Substitutions in a minibinder against a Microbacteriaceae head-to-tail adaptor

The target is a head-to-tail adaptor from Microbacteriaceae, or possibly one domain of it: MANAKWYTTETDAERTRLRAAWGDAPIENLDVLEQLLDTAKEQVIAYAPTALLDPETGQPVYPARYALAQLMQATNLWNAGRVTSAGDIGDGSYVFTPRPMDKTIRGIIRPEDGKPDIG

The starting minibinder is: SKEKLEEFAEKAKEIYKKYLEKFEEAADSDEDDLIPLFMKFSKELSSARKEFVKELDDDDDDDDDDMEEEAENIFQSYIGKMIKVFNKFDAKQ

Computed backbone of the complex, before any changes:
Amino acid sequence: MANAKWYTTETDAERTRLRAAWGDAPIENLDVLEQLLDTAKEQVIAYAPTALLDPETGQPVYPARYALAQLMQATNLWNAGRVTSAGDIGDGSYVFTPRPMDKTIRGIIRPEDGKPDIG
Amino acid sequence: SKEKLEEFAEKAKEIYKKYLEKFEEAADSDEDDLIPLFMKFSKELSSARKEFVKELDDDDDDDDDDMEEEAENIFQSYIGKMIKVFNKFDAKQ
């Protein structure tokens, strides 16, 4: 059974894999990109049902679709931070703005029973 | 604008059918391209929904909120269908 292959920026191969799915990724700013990917991963795990542990490694086992959810959330966070209220993003730096996952992403993680939007 | 909603529904169905074929081809070739395909599907479907919403603003119709909600339901329905497709082929790997 496939385990989630979380997106990271640690190696050239991992960055190439990321660009294949997210062509507009801000690869020129790896600190921001890493923050987006890490935050998105944490949000996916926090929303997901408690993971079972692999009895051989002791590591959590996550469905492969969770990496899809991570990437979609990272893209949403990137877009939200680029479009601030004043249209001014500081000294040209990205402003990280935490945002909850949308209904689509929640449905990827829990396809059987997506939570209603908090409205 | 009910006519426009039906046009969006038909477009969404066309997009879904196109990407379903692509998923089946990727799964048959035993390649791990599923996440990039889903991202493209989601983007194309979202673009179609945005086009519909833009056309609502042109209609001066009091039902805009109801039509937009139904378009969201259609969008989520096809997203859900493709999630099932993704899970089916991902479990194969």

Every structure and outcome here comes from a prediction, with no binding measured in the laboratory.

True or false: the binder variant with p.Pro36Ala and p.Gln93Lys is predicted to outperform the baseline, the best design so far? Pro36, in helix 2, rests against target Ala20 and Ala21, while Gln93, at the chain's end, grazes target Ala2. False, the two tie. Ala36 keeps only the Ala21 contact, and Lys93 finds no lasting partner. Binder Asp32 gains a salt bridge to target Arg17, which may offset the lost packing. The starting design stays the baseline.

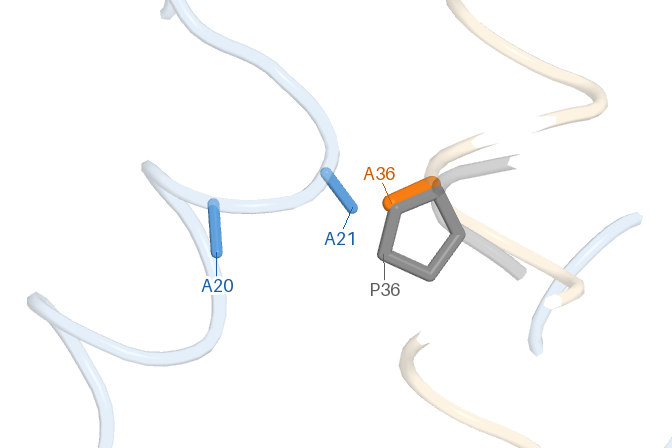
The p.Pro36Ala site beside target Ala20 and Ala21, with the old side chain gray, the new one orange and target residues blue. Here and below, any dashes link polar atoms that lie close in one sampled model; the text counts only contacts that most of the models share.

Is the variant with p.Gln76Asn and p.Ile83Asn a predicted upgrade or downgrade? Both sit in helix 3, where Gln76 lies against target Lys103 and hydrogen-bonds to Thr104, and Ile83 contacts target Ile108. A large upgrade, and both substitutions carry forward. Asn76 lets go of Lys103 but keeps its hydrogen bond. Asn83 still touches Ile108 and now hydrogen-bonds to its backbone, which an isoleucine side chain cannot do. Binder Phe75, Ile79 and Phe86 gain contacts with target Thr104, Ile108 and Ala64, respectively, though binder Phe38 loses target Met72 and Phe86 loses target Leu68. The shorter amides may seat the helix better, but their separate contributions are unknown.

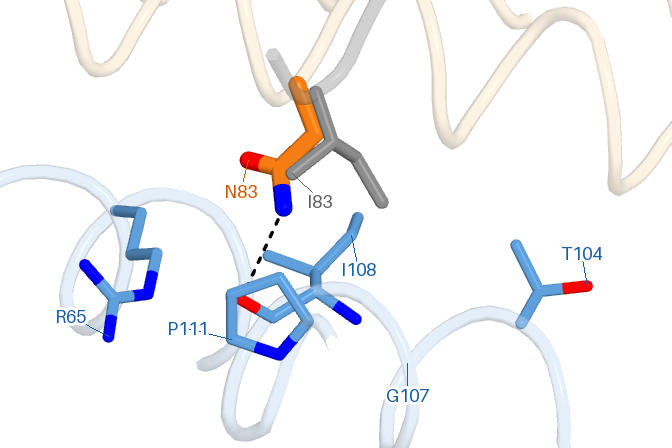
The p.Ile83Asn site with target Arg65, Thr104, Gly107, Ile108 and Pro111.

Does p.Pro36Ala with p.Gln93Asn raise predicted binding? Pro36 still rests on target Ala20 and Ala21, and Gln93 brushes target Met1 and Ala2. It doesn't; it lowers it, and the baseline stands. Ala36 again reaches only Ala21, and Asn93 has no stable contact. The salt bridge to target Arg17 passes from binder Asp33 to Asp32. Binder Phe38 gains target Ile108, but binder Ile35 and Met39 lose target Ala67 and Met72. Looser helix 2 packing is a possible cause, though the alanine was tolerated earlier.

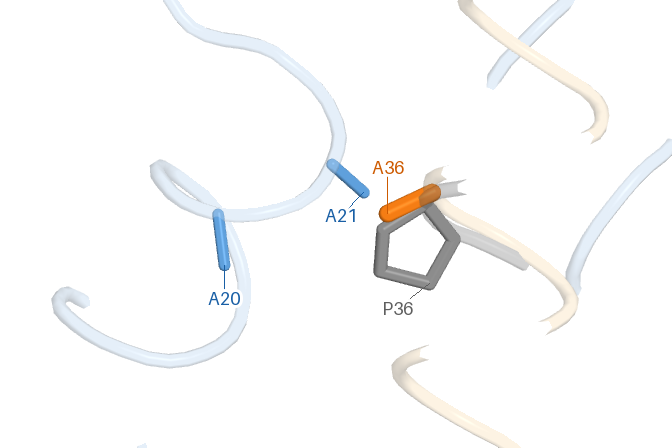
The p.Pro36Ala site with target Ala20 and Ala21.

With p.Asn73Leu and p.Phe86Arg in helix 3, would the binder be expected to hold the target more firmly? Asn73 only skims target Lys103, while Phe86 lies against target Ala64 and Arg65. No, far less firmly, so neither is kept. Leu73 has no steady partner. Arg86 touches target Arg65 and Leu68, but both it and binder Asp90 are now out of contact with Ala64. Trading an aromatic ring for a positive charge beside another arginine is a plausible cause, although the paired change leaves that unproven.

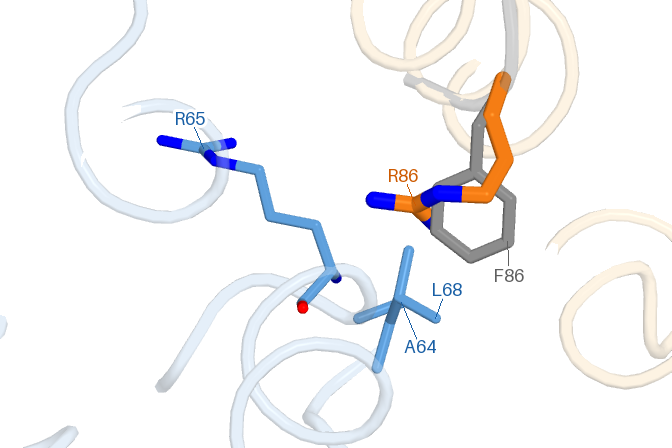
The p.Phe86Arg site with target Ala64, Arg65 and Leu68.

Can I order p.Asn87Met without expecting to lose binding? Asn87, in helix 3, has only glancing contact with target Arg65 and Pro111. Yes, predicted binding improves, and this variant becomes the baseline. Met87 settles against both residues, and binder Lys84 gains a salt bridge to target Asp113. The longer, flexible, nonpolar side chain probably fills space between the proline ring and the arginine's hydrocarbon stem that asparagine could hardly reach.

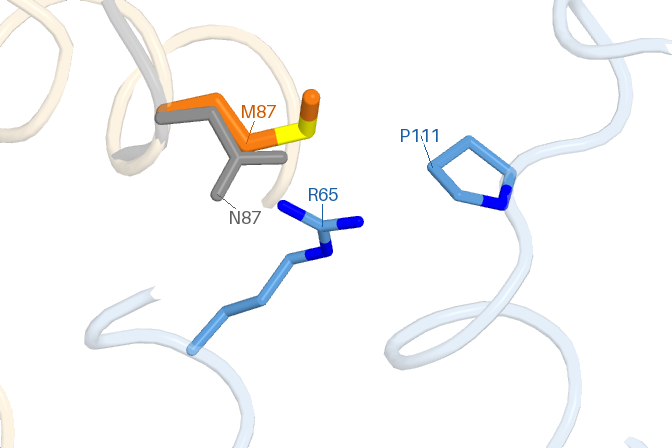
The p.Asn87Met site with target Arg65 and Pro111.

True or false: p.Ile35Leu with p.Asp90Asn would beat the baseline in predicted binding? Ile35, in helix 2, nestles against target Tyr7, Ala67 and Leu68. Asp90, in helix 3, touches target Ala64 and hydrogen-bonds to its backbone. False, it falls far short and is set aside. The binder can no longer be placed reliably, so no new contacts can be assigned. Both changes look conservative, but leucine branches differently from isoleucine, and asparagine lacks the charge that can strengthen a bond to a backbone amide. Either could matter.

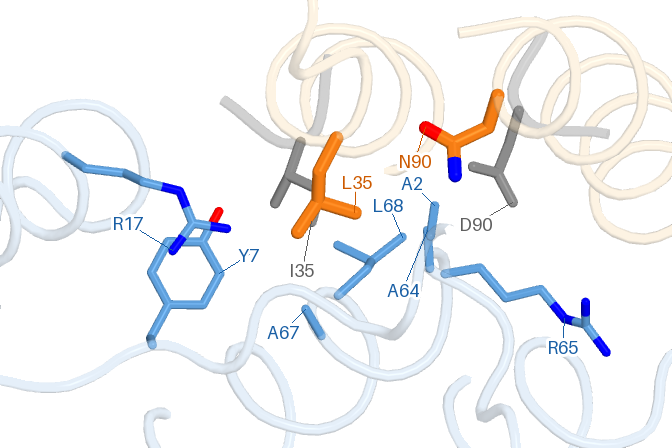
The p.Ile35Leu and p.Asp90Asn sites with target Ala2, Tyr7, Arg17, Ala64, Arg65, Ala67 and Leu68.

Is p.Ser47Lys an upgrade or a downgrade for predicted binding? Ser47 lies in helix 2 with no regular target contact. Neither; it is a sideways move, and the baseline stays. Lys47 makes no such contact either, so its added length and charge apparently have nothing to work on.

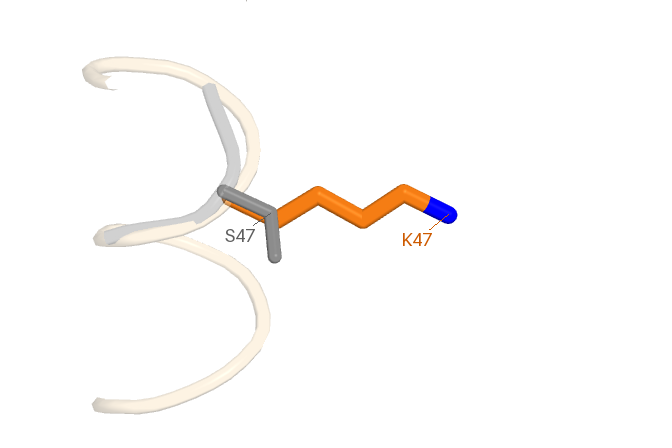
The p.Ser47Lys site, with no target residue near enough to draw.

Does p.Glu31Val with p.Pro36Ala raise predicted binding? Glu31, in helix 2, has no steady target partner, while Pro36 meets target Ala20 and Ala21. It doesn't; binding is flat, and neither is adopted here. Val31 touches target Ala2, and Ala36 keeps only Ala21. The surrounding contacts shift just as they did for p.Pro36Ala with p.Gln93Asn. That variant fared worse, so those shifts alone cannot explain the outcomes.

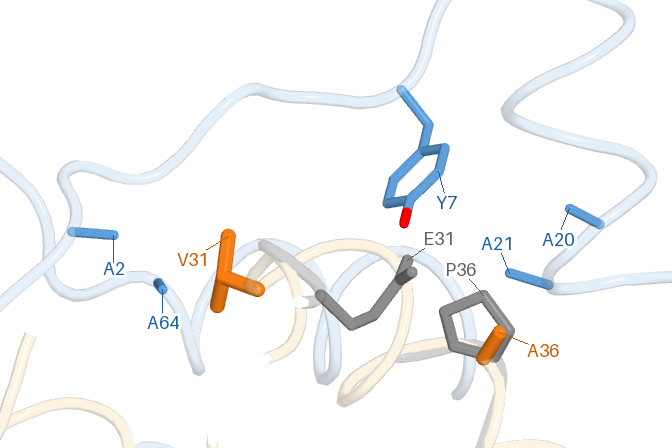
The p.Pro36Ala and p.Glu31Val sites with target Ala2, Tyr7, Ala20, Ala21 and Ala64.

Would p.Asn73Asp give a firmer predicted hold? Asn73, in helix 3, just brushes target Lys103. No, about as firm as before, leaving the baseline in place. Despite its negative charge, Asp73 forms no lasting pair with the lysine. Binder Met39 loses a contact with target Ala21, and binder Lys84 loses its bridge to target Asp113, at no evident cost. Position 73 seems peripheral, which points further toward Arg86 in the earlier paired loss.

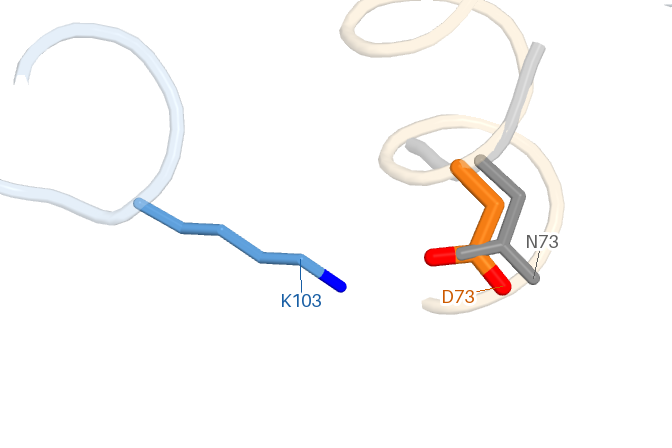
The p.Asn73Asp site with target Lys103.

Can I order p.Ala26Leu with p.Asp62Pro and expect to keep binding? Neither Ala26, in helix 1, nor Asp62, in a loop, keeps contact with the target. Yes, predicted binding holds steady, though neither is carried forward. Both new residues also stay clear of the target, which probably explains the tie. The bridge from binder Lys84 to target Asp113 again disappears without penalty.

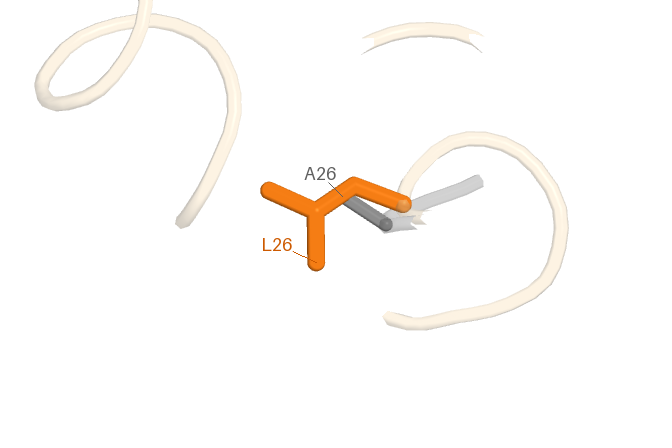
The p.Ala26Leu site, with no target residue close enough to show.

True or false: p.Asp62Pro alone is predicted to outperform the baseline? Asp62 belongs to an acidic binder loop and has no steady target partner. False, the two tie, and Asp62 stays. Proline can stiffen a loop, but Pro62 gains no contact, and any stiffening appears not to affect the interface.

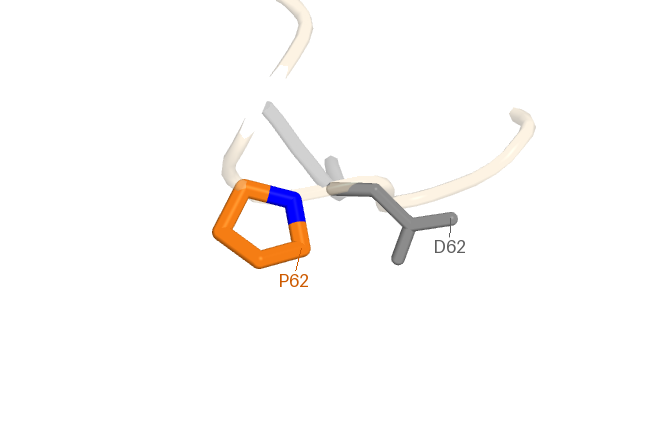
The p.Asp62Pro site, with no target residue within drawing range.

For predicted binding, is p.Glu68Ile an upgrade or a downgrade? Binder Glu68, early in helix 3, does not engage the target. Neither, so the baseline is unchanged. Ile68 finds no partner, and the bridge from binder Lys84 to target Asp113 drops out once more. A hydrophobic side chain presumably offers little without a target surface to cover.

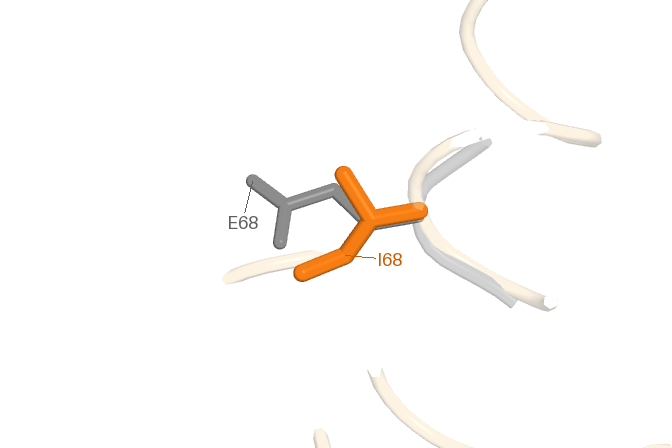
The p.Glu68Ile site, with no target residue nearby to display.

Does p.Glu31Val with p.Lys88Ala raise predicted binding? Neither Glu31, in helix 2, nor Lys88, in helix 3, has a steady target contact. It does, and both join the baseline. Val31 now lies against target Ala64, while Ala88 remains without a partner. The gain comes despite losing the salt bridges from binder Asp33 and Lys84 to target Arg17 and Asp113. The new nonpolar contact may help, but Val31 touched Ala2 instead in the earlier tie with p.Pro36Ala, and neither substitution is tested alone.

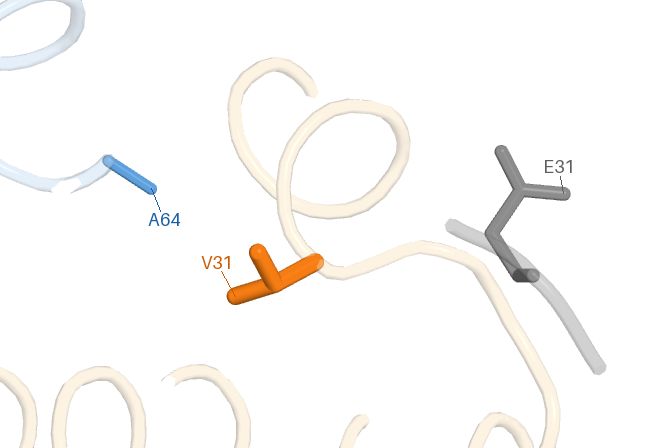
The p.Glu31Val site with target Ala64, the old binder overlaid on the new pose.

With p.Asn76His, would the binder be expected to grip more firmly? Asn76, in helix 3, hydrogen-bonds to target Thr104. No, about as firmly as before, so Asn76 remains. His76 preserves the bond and also leans on target Lys103, while binder Asp90 picks up target Met1. Glutamine, asparagine and histidine all reach Thr104 from here, and the extra contact with Lys103 seems to add little.

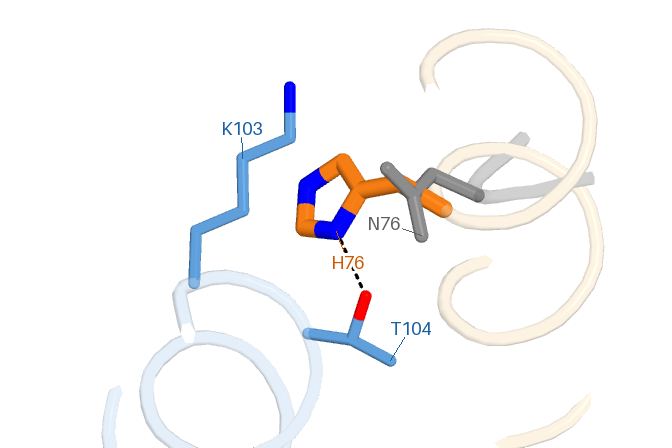
The p.Asn76His site with target Lys103 and Thr104.

Can I order p.Phe38Val with p.Met39Arg without worrying about binding? In helix 2, Phe38 contacts target Leu68, and Met39 lies across target Leu68, Leu71 and Met72. No, predicted binding drops sharply, and the baseline stands. The binder moves to a different pose, with Val38 on target Phe96 and Pro98, and Arg39 touching target Val95 and Thr97 and hydrogen-bonding to the latter. Shrinking one hydrophobic side chain and charging its neighbor probably spoils the fit to the original nonpolar patch.

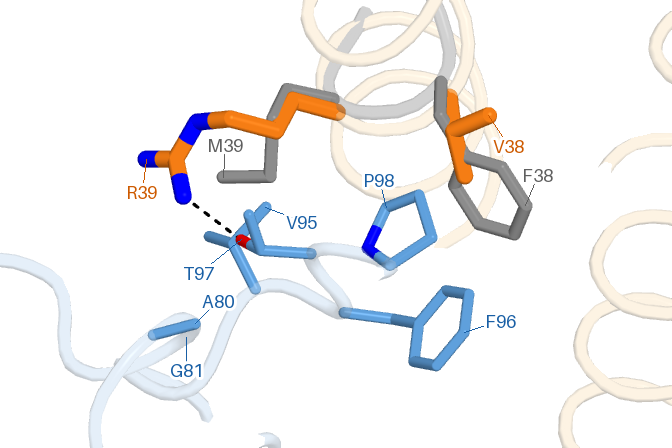
The p.Met39Arg and p.Phe38Val sites with target Ala80, Gly81 and Val95 through Pro98, the old binder overlaid on the new pose.

True or false: p.Asp32Ile with p.Phe86Val would outdo the baseline in predicted binding? Asp32, in helix 2, touches target Lys5, and Phe86 rests on target Ala64 and Arg65. False, it underperforms and is not kept. Ile32 reaches target Ala4, Lys5 and Ala64, but Val86 has no steady contact. Binder Phe38 and Asp90 gain target Ile108 and Met1. However, binder Met39 loses target Met72, binder Ile79 loses target Ile108, and binder Asn83 loses its backbone hydrogen bond. Valine may be too small to support helix 3 here, though Ile32 could share the blame.

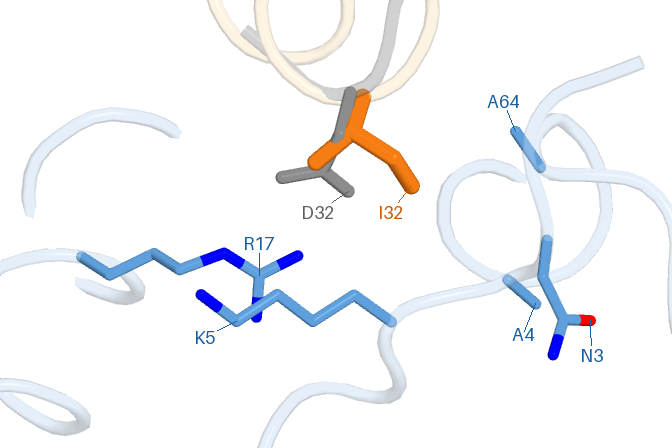
The p.Asp32Ile site with target Asn3, Ala4, Lys5, Arg17 and Ala64.

Is p.Phe38Lys with p.Asn83Tyr a predicted upgrade or downgrade? Phe38 sits on target Leu68, while Asn83 touches target Ile108 and hydrogen-bonds to its backbone. A large downgrade, so neither is retained. The pose shifts, and neither new residue holds a contact. Binder Pro36, Met39 and Asn76 also lose their links to target Ala20, Met72 and Thr104, respectively. Lysine likely suits the nonpolar patch poorly, and tyrosine may be too bulky for asparagine's place, but the effects cannot be separated.

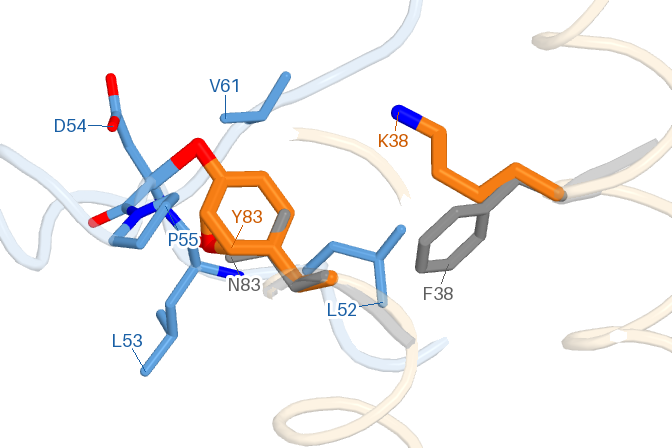
The p.Asn83Tyr and p.Phe38Lys sites with target Leu52 through Pro55 and Val61, the old binder overlaid on the new pose.

The best design overall carries p.Glu31Val, p.Gln76Asn, p.Ile83Asn, p.Asn87Met and p.Lys88Ala. It is predicted to bind far better than the start, with a confidently modelled interface: SKEKLEEFAEKAKEIYKKYLEKFEEAADSDVDDLIPLFMKFSKELSSARKEFVKELDDDDDDDDDDMEEEAENIFNSYIGKMNKVFMAFDAKQ

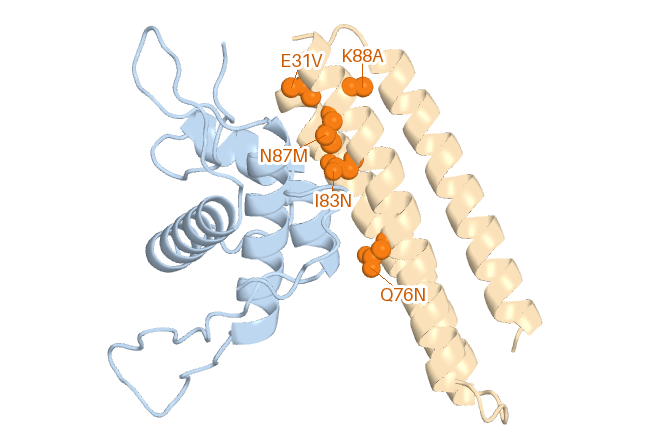
The whole final complex, with the target pale blue, the binder pale orange and side chains that differ from the start as orange spheres.

What does this target want from a binder? In helix 2, the predictions favor hydrophobic Ile35, Phe38 and Met39 over the target patch formed by Tyr7, Ala67, Leu68, Leu71 and Met72. At its edges, binder Val31, Asp32 and Pro36 meet target Ala64, Lys5 and the Ala20–Ala21 pair, respectively.

In helix 3, they favor a hydrogen-bonding residue at 76 for target Thr104, nonpolar Ile79 against target Thr104 and Ile108, and a compact amide at 83 for the Ile108 backbone. Further along, they favor aromatic Phe86 on target Ala64 and Arg65, long nonpolar Met87 on target Arg65 and Pro111, and Asp90 bonded to the Ala64 backbone.

They argue against charged or smaller residues at binder positions 38 and 86, a charge at 39, bulk at 83, and even conservative changes at 35 and 90, although all these warnings come from paired substitutions. The changes at 26, 47, 62, 68 and 73 bring no predicted gain, and the salt bridges to target Arg17 and Asp113 appear dispensable.